The target was a bacterial DUF4258 domain-containing protein: MDLEIYQKLCSKSKILWTQHCLQRMQERDISRADVKNGIATGEIIEDYPEDYPNPSCLIFGYNVNGQILHIVAGCDNINIYIITAYYPDTKKFEDDLKTRRKR

The starting antibody Fv had a heavy chain (HC) and a light chain (LC), each numbered sequentially: VH: EVQLVESGGGLVKPGGSLRLSCAASGFNIRYHYMHWVRQTPEKRLEWVATIEKDIDPTYFPDSVKGRFTISRDNAKNSLYLQMNSLRAEDTAVYYCARAGVYDGWNPVLAADVWGQGTTVTVSS VL: DIVMTQTPLSLSVTPGQPASISCKSSQRLVDNNGYTYLNWYLQKPGQSPQLLIYYASKRFSGVPDRFSGSGSGTDFTLKISRVEAEDVGVYYCMQSFGFPLTFGGGTKVEIK

Here is the predicted structure of the unmutated complex.
């Protein structure tokens, strides 16, 4: 996955918001602006080349208030597809919120 | 061949607990949204739980929320439903189902593979 | 919660004749991208449910073309152009637009 493609498409607002994604964002108090900022400030911390049915990645970034935000997304070089977004915790990730715990 | 096989059903008294298992084969459970769906004696289908892929967030209807837990073990390729504080109205055939229909990255959440079901009876 | 209402409750059909099943939702199932989250299942006697239709009108893999789905917004229809003996069972619609996921009450289809 190429972060530069994600950030380029994000700056042009080429983001497709699925129904499932928008419902999760609403439940988690995450705005579209938070996701856009997360991509713009972010880095890819995991690749999912075997994701079904298409490859995706995990982006670590910051919401508009500077809080760490995780975004799972795919890209077809025309649009970014937001699969989900969430505020990470230390149950699944180390204290840096970038490194997945091995258990 | 893609298969789901449920186990762990039985007779239990109200207030009791039961753990259902679902063994998956022919696909990797880690890459799929998974459901539990139950069928009441009146033949009504009721969605009971969903676990998402990725970070495994879980969803439940109000009727079971706080009492049921869904989980998976990717190493065993298995899905679980922990049922606590069981009630008579929880009596049903419980199906494990794969939500394997997508349009690009969009999960449709339609259940494309179902197990044969396991029967849970809650009675005094 | 999205309420799904199916009619009729049961349907008796002469073999080779068409059948039509209605499903209504208490709110629209179409998203901003135009996708409609209405699915149809068939449960044959003694079997688990099987997926027939997703996205209101898309036949799932292996489903015969005598099955067709249609509808928009809140009103949906499943049609069987020529009912065969193997089509006997209970048909369920299901919305996957939002949690909680909800099913219609079912329509029993019988021959004769």

All structures and binding outcomes here were computed predictions, and none was measured.

The first trial was HC H32K, at a CDR-H1 histidine that rested against target Y52. Where this substitution was made, predicted affinity was about preserved, so the start remained the working design. Lysine lay against the same tyrosine, which suggested that the contact did not require a ring.

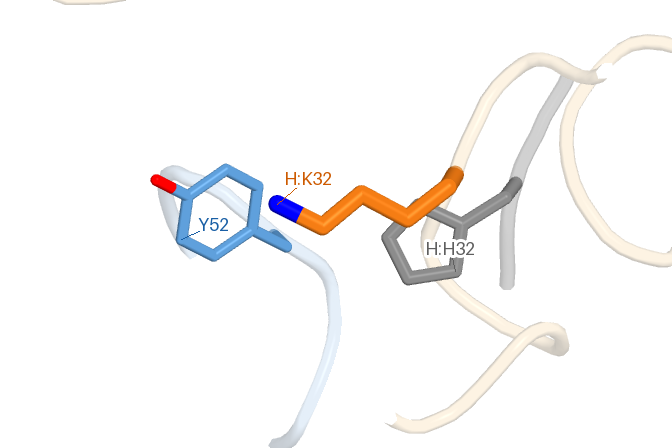
HC H32K beside target Y52, with the old side chain gray, the new one orange and the target's residues blue. The close-ups each come from a single predicted structure, whose polar contacts are dashed; some don't hold up in repeat predictions, and the text doesn't count them.

Next came HC Y31R, replacing a tyrosine that touched target E50 and D51 and hydrogen-bonded to E50. The predicted effect on binding, judged against the working design, was a reduction. The variant could not be placed reliably, so no contacts explained why a positive charge fared poorly beside two acids.

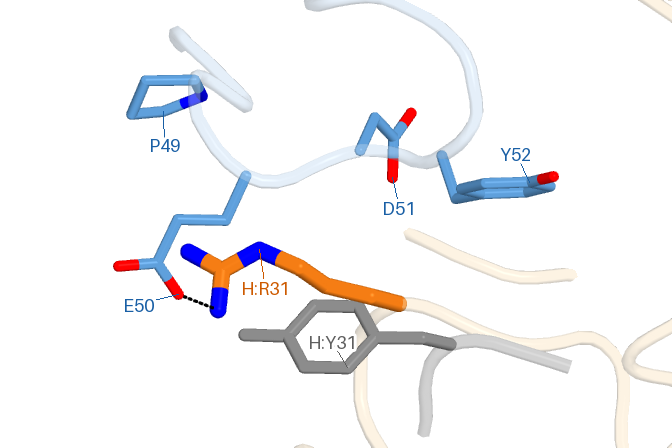
HC Y31R with target P49, E50, D51 and Y52.

The third trial, HC K53H, changed a CDR-H2 lysine that formed a salt bridge with target D51 and a hydrogen bond to the backbone of target Y52. The result was a large predicted regression from the working design. No dependable pose emerged, but histidine, shorter and mostly uncharged, probably could not maintain those bonds.

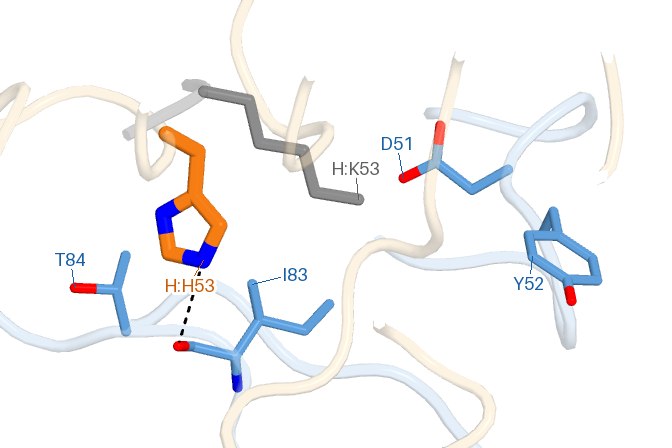
HC K53H with target D51, Y52, I83 and T84.

Over in CDR-L3, LC G98Y replaced a glycine that only grazed target Q23. Predicted binding after this substitution was essentially unchanged, and the glycine stayed. The tyrosine did settle against Q23, but covering a flexible polar side chain apparently added little.

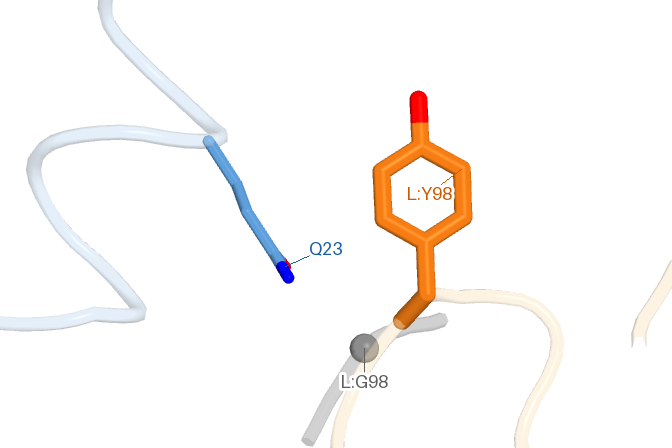
LC G98Y beside target Q23.

The fifth trial was HC P57D, at a CDR-H2 proline that just brushed target R28. The binder ended up binding better in the prediction, and this became the working design. The aspartate formed a salt bridge with R28, the likely source of the gain. Other contacts shifted too, and HC Y31 lost its hydrogen bond to target E50.

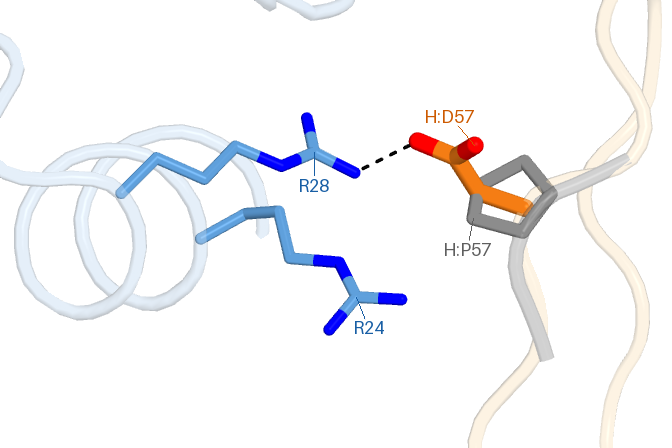
HC P57D with target R24 and R28.

On that background, HC Y31F removed the hydroxyl from the tyrosine lying against target E50 and D51. Following this substitution, the binder was predicted to bind more weakly. Phenylalanine touched the same two residues, so the contacts did not explain the loss.

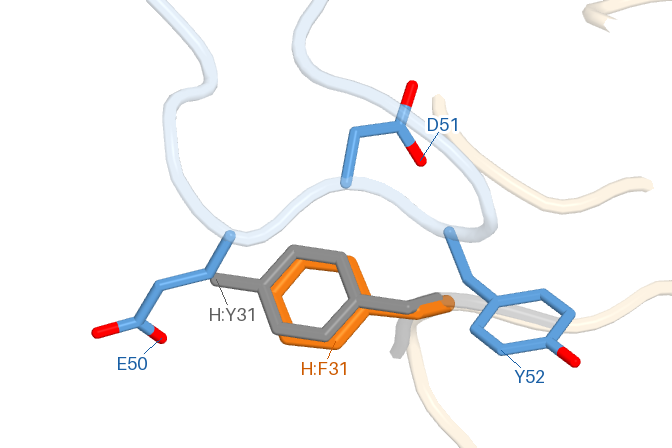
HC Y31F with target E50, D51 and Y52.

Then came LC N33D, at a CDR-L1 asparagine hydrogen-bonded to the backbone of target W17. With this substitution, predicted affinity fell sharply. The model gave no trustworthy pose. If the asparagine had been donating its bond to a backbone carbonyl, aspartate would have been a poor stand-in, having a similar shape but a negative charge and no hydrogen to donate.

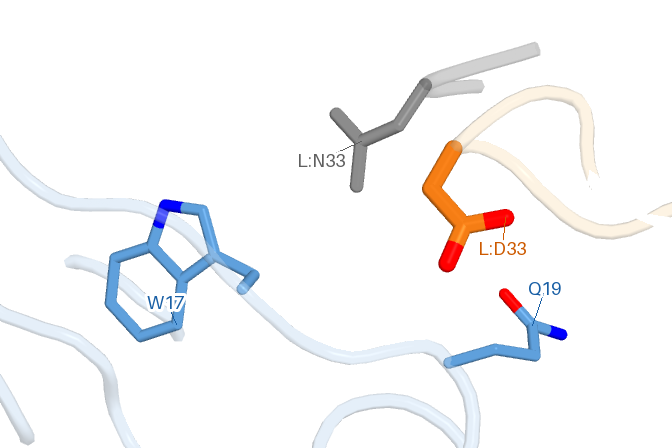
LC N33D with target W17 and Q19.

The eighth trial combined HC G104F, LC N33Y and LC F97Q. The glycine, in CDR-H3, had skimmed target P53 and N54, and the asparagine had bonded to the backbone of target W17. The phenylalanine, in CDR-L3, had leaned on target Q19 and hydrogen-bonded to it through its own backbone. Their joint effect on predicted binding was a reduction. HC F104 hardly reached target P53, LC Y33 kept the bond and also lay against W17, and LC Q97 traded its Q19 contacts for a backbone bond to target Q23. Losing the ring against Q19 may have mattered, but no substitution was isolated.

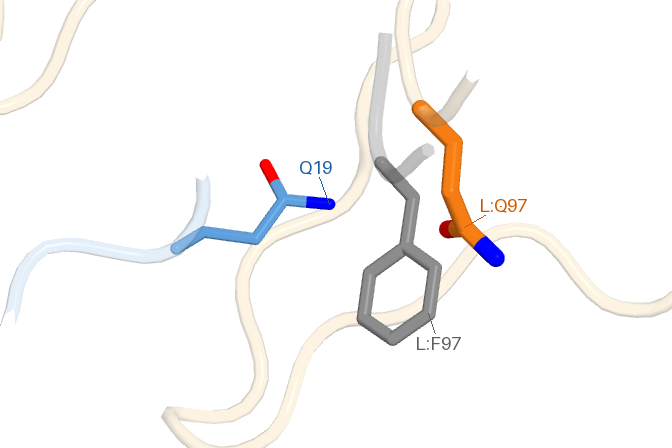
LC F97Q beside target Q19.

Back in CDR-H2, HC I55V trimmed one carbon from an isoleucine that sat against target T84 and Y86. This was a predicted regression from the working design. Valine kept both contacts, and its backbone added a hydrogen bond to target K92. The contacts alone gave no explanation, though the smaller side chain may have filled the space less well.

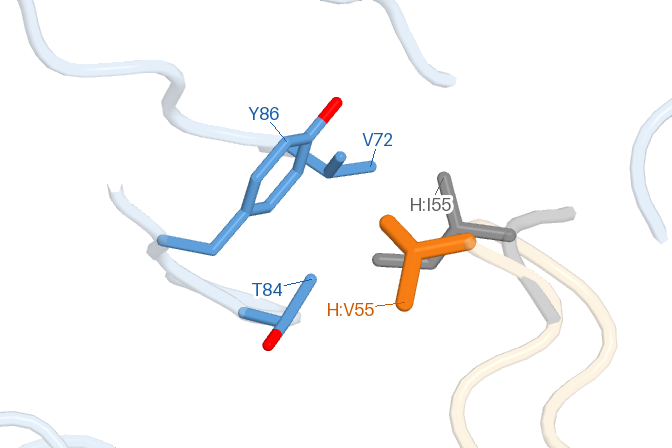
HC I55V with target V72, T84 and Y86.

The tenth trial brought together HC W105T, LC D31Y and LC F97T. The CDR-H3 tryptophan had spread across target N54, P55, S56, G74, Y81 and I83, while both LC residues had touched target Q19. Predicted binding after these substitutions was greatly reduced. The complex could not be modelled with confidence. Threonine could hardly have covered the tryptophan's broad footprint, a plausible cause, although the LC changes may also have contributed.

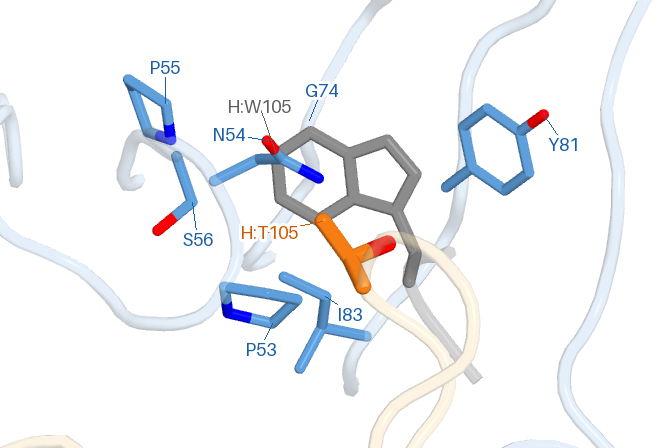
HC W105T, laid onto the earlier design's pose, with target P53, N54, P55, S56, G74, Y81 and I83.

Next was HC D54L, at a CDR-H2 aspartate that sat close to another negative charge, target D51. Here the binder ended up with far better predicted binding, and the substitution joined HC P57D in the working design. Leucine nestled against target Y48 and D51, and neighbouring HC K53 gained packing against D51. The swap probably did two jobs, removing a repulsion and supplying a nonpolar surface for the target's tyrosine.

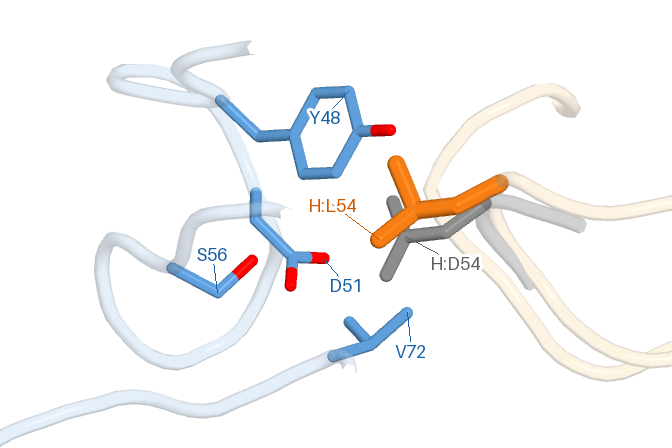
HC D54L with target Y48, D51, S56 and V72.

Two positions along, HC D56I replaced an aspartate that lay against target K92 and formed a salt bridge with it. Following this substitution, the binder was expected to hold the target more weakly. Isoleucine made only a backbone hydrogen bond to K92, so the lost charge pair was the likely cost. The value of an acid in this loop seemed to depend on what it faced.

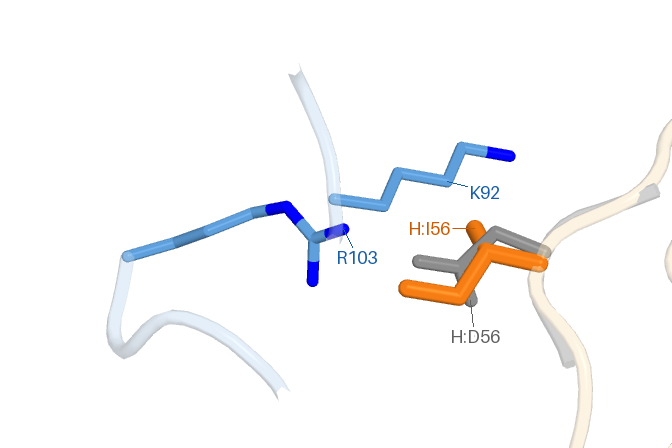
HC D56I with target K92 and R103.

The thirteenth trial combined HC P107I, HC V108S and LC N32E. In CDR-H3, the proline had rested on target T18 and the valine had grazed target H20, while the CDR-L1 asparagine had scarcely reached target R32. Where these substitutions were made, predicted affinity climbed, and all three entered the working design. LC E32 formed a salt bridge with R32, whereas HC I107 only brushed H20 and HC S108 had no consistent contact. Elsewhere, HC D57 gained a salt bridge with target R24. The new charge pairs offered a reasonable explanation, but the credit belonged to the set.

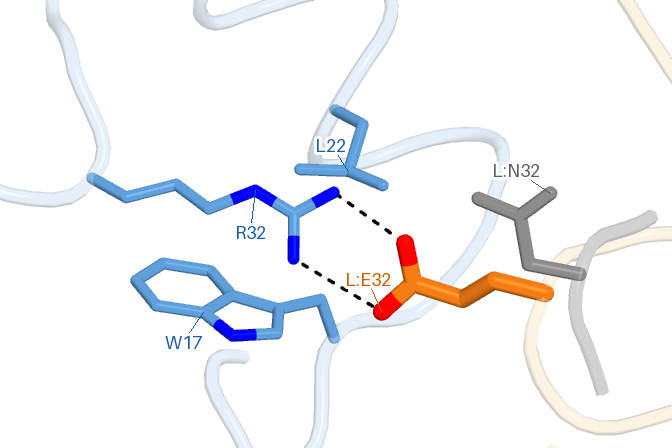
LC N32E with target W17, L22 and R32.

HC Y31F then came up again, with the tyrosine now hydrogen-bonded to target E50 as well as touching E50 and D51. Its effect on predicted binding, judged against the working design, was about neutral, and the tyrosine stayed. Phenylalanine lost the bond and kept the packing. Since the same substitution had hurt when that bond was absent, the bond could not explain the difference, which presumably lay in the surrounding design.

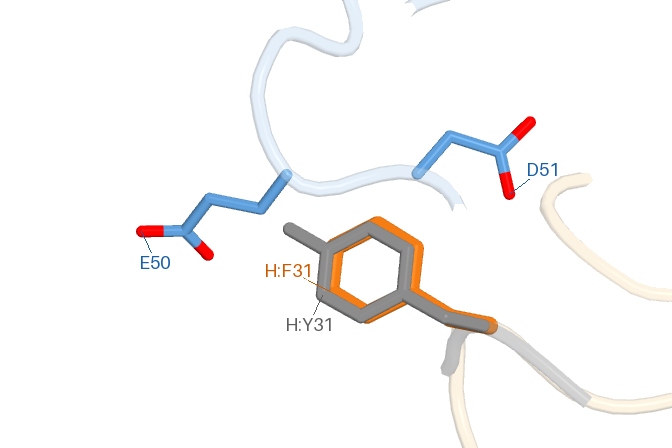
HC Y31F with target E50 and D51.

The fifteenth trial was HC K53N. The lysine had lain against target D51 and I83, with its salt bridge to D51 and its bond to the backbone of target Y52 intact. This was a steep predicted regression from the working design. Asparagine managed only a hydrogen bond to D51. Together with the histidine result, this suggested that the position needed both reach and positive charge.

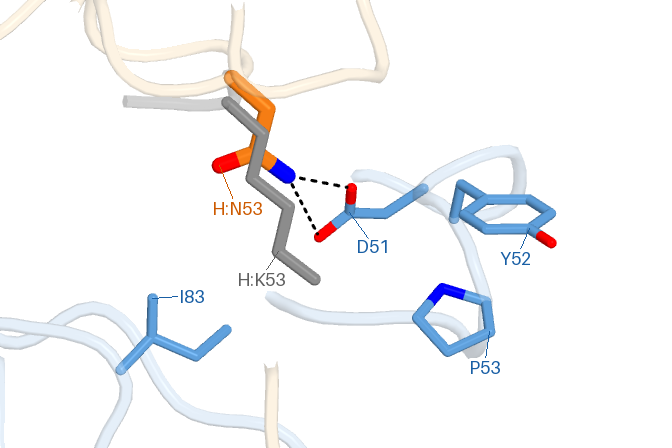
HC K53N with target D51, Y52, P53 and I83.

The best design overall was therefore the one from the thirteenth trial, carrying HC D54L, HC P57D, HC P107I, HC V108S and LC N32E. It was predicted to bind far better than the start, with a confidently modelled interface.

Its sequence was: VH: EVQLVESGGGLVKPGGSLRLSCAASGFNIRYHYMHWVRQTPEKRLEWVATIEKLIDDTYFPDSVKGRFTISRDNAKNSLYLQMNSLRAEDTAVYYCARAGVYDGWNISLAADVWGQGTTVTVSS VL: DIVMTQTPLSLSVTPGQPASISCKSSQRLVDENGYTYLNWYLQKPGQSPQLLIYYASKRFSGVPDRFSGSGSGTDFTLKISRVEAEDVGVYYCMQSFGFPLTFGGGTKVEIK

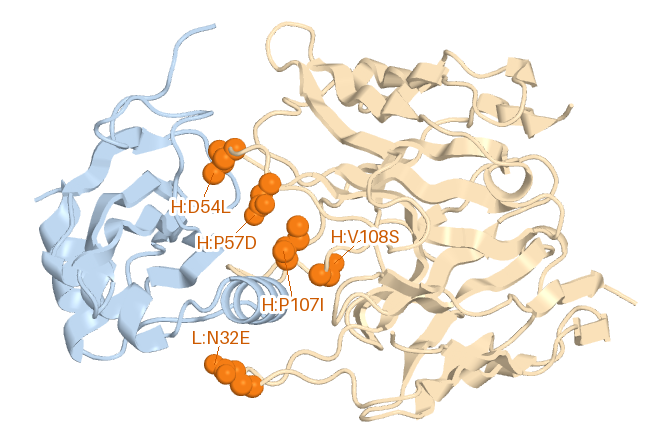
The whole final complex, with the target pale blue, the binder pale orange and side chains that differ from the start as orange spheres.

So what did this target want? The predictions favored a CDR-H2 matched to the charges opposite it: lysine at HC 53 for target D51, nonpolar leucine at HC 54 against target Y48 and D51, and aspartate at HC 57 for target R24 and R28. They preferred isoleucine to valine at HC 55, and aspartate to isoleucine at HC 56, although its bridge to target K92 was absent from the final model.

Beyond that loop, they favored a neutral hydrogen-bonding side chain at LC 33 for the backbone of target W17, and tyrosine was the safest choice at HC 31. With support only from combined substitutions, they also favored large aromatics at HC 105 and LC 97, and glutamate at LC 32 facing target R32. What the predictions argued against was shortening and neutralizing HC K53, placing an acid at LC 33 or next to target D51, and assuming that an added contact would raise predicted affinity.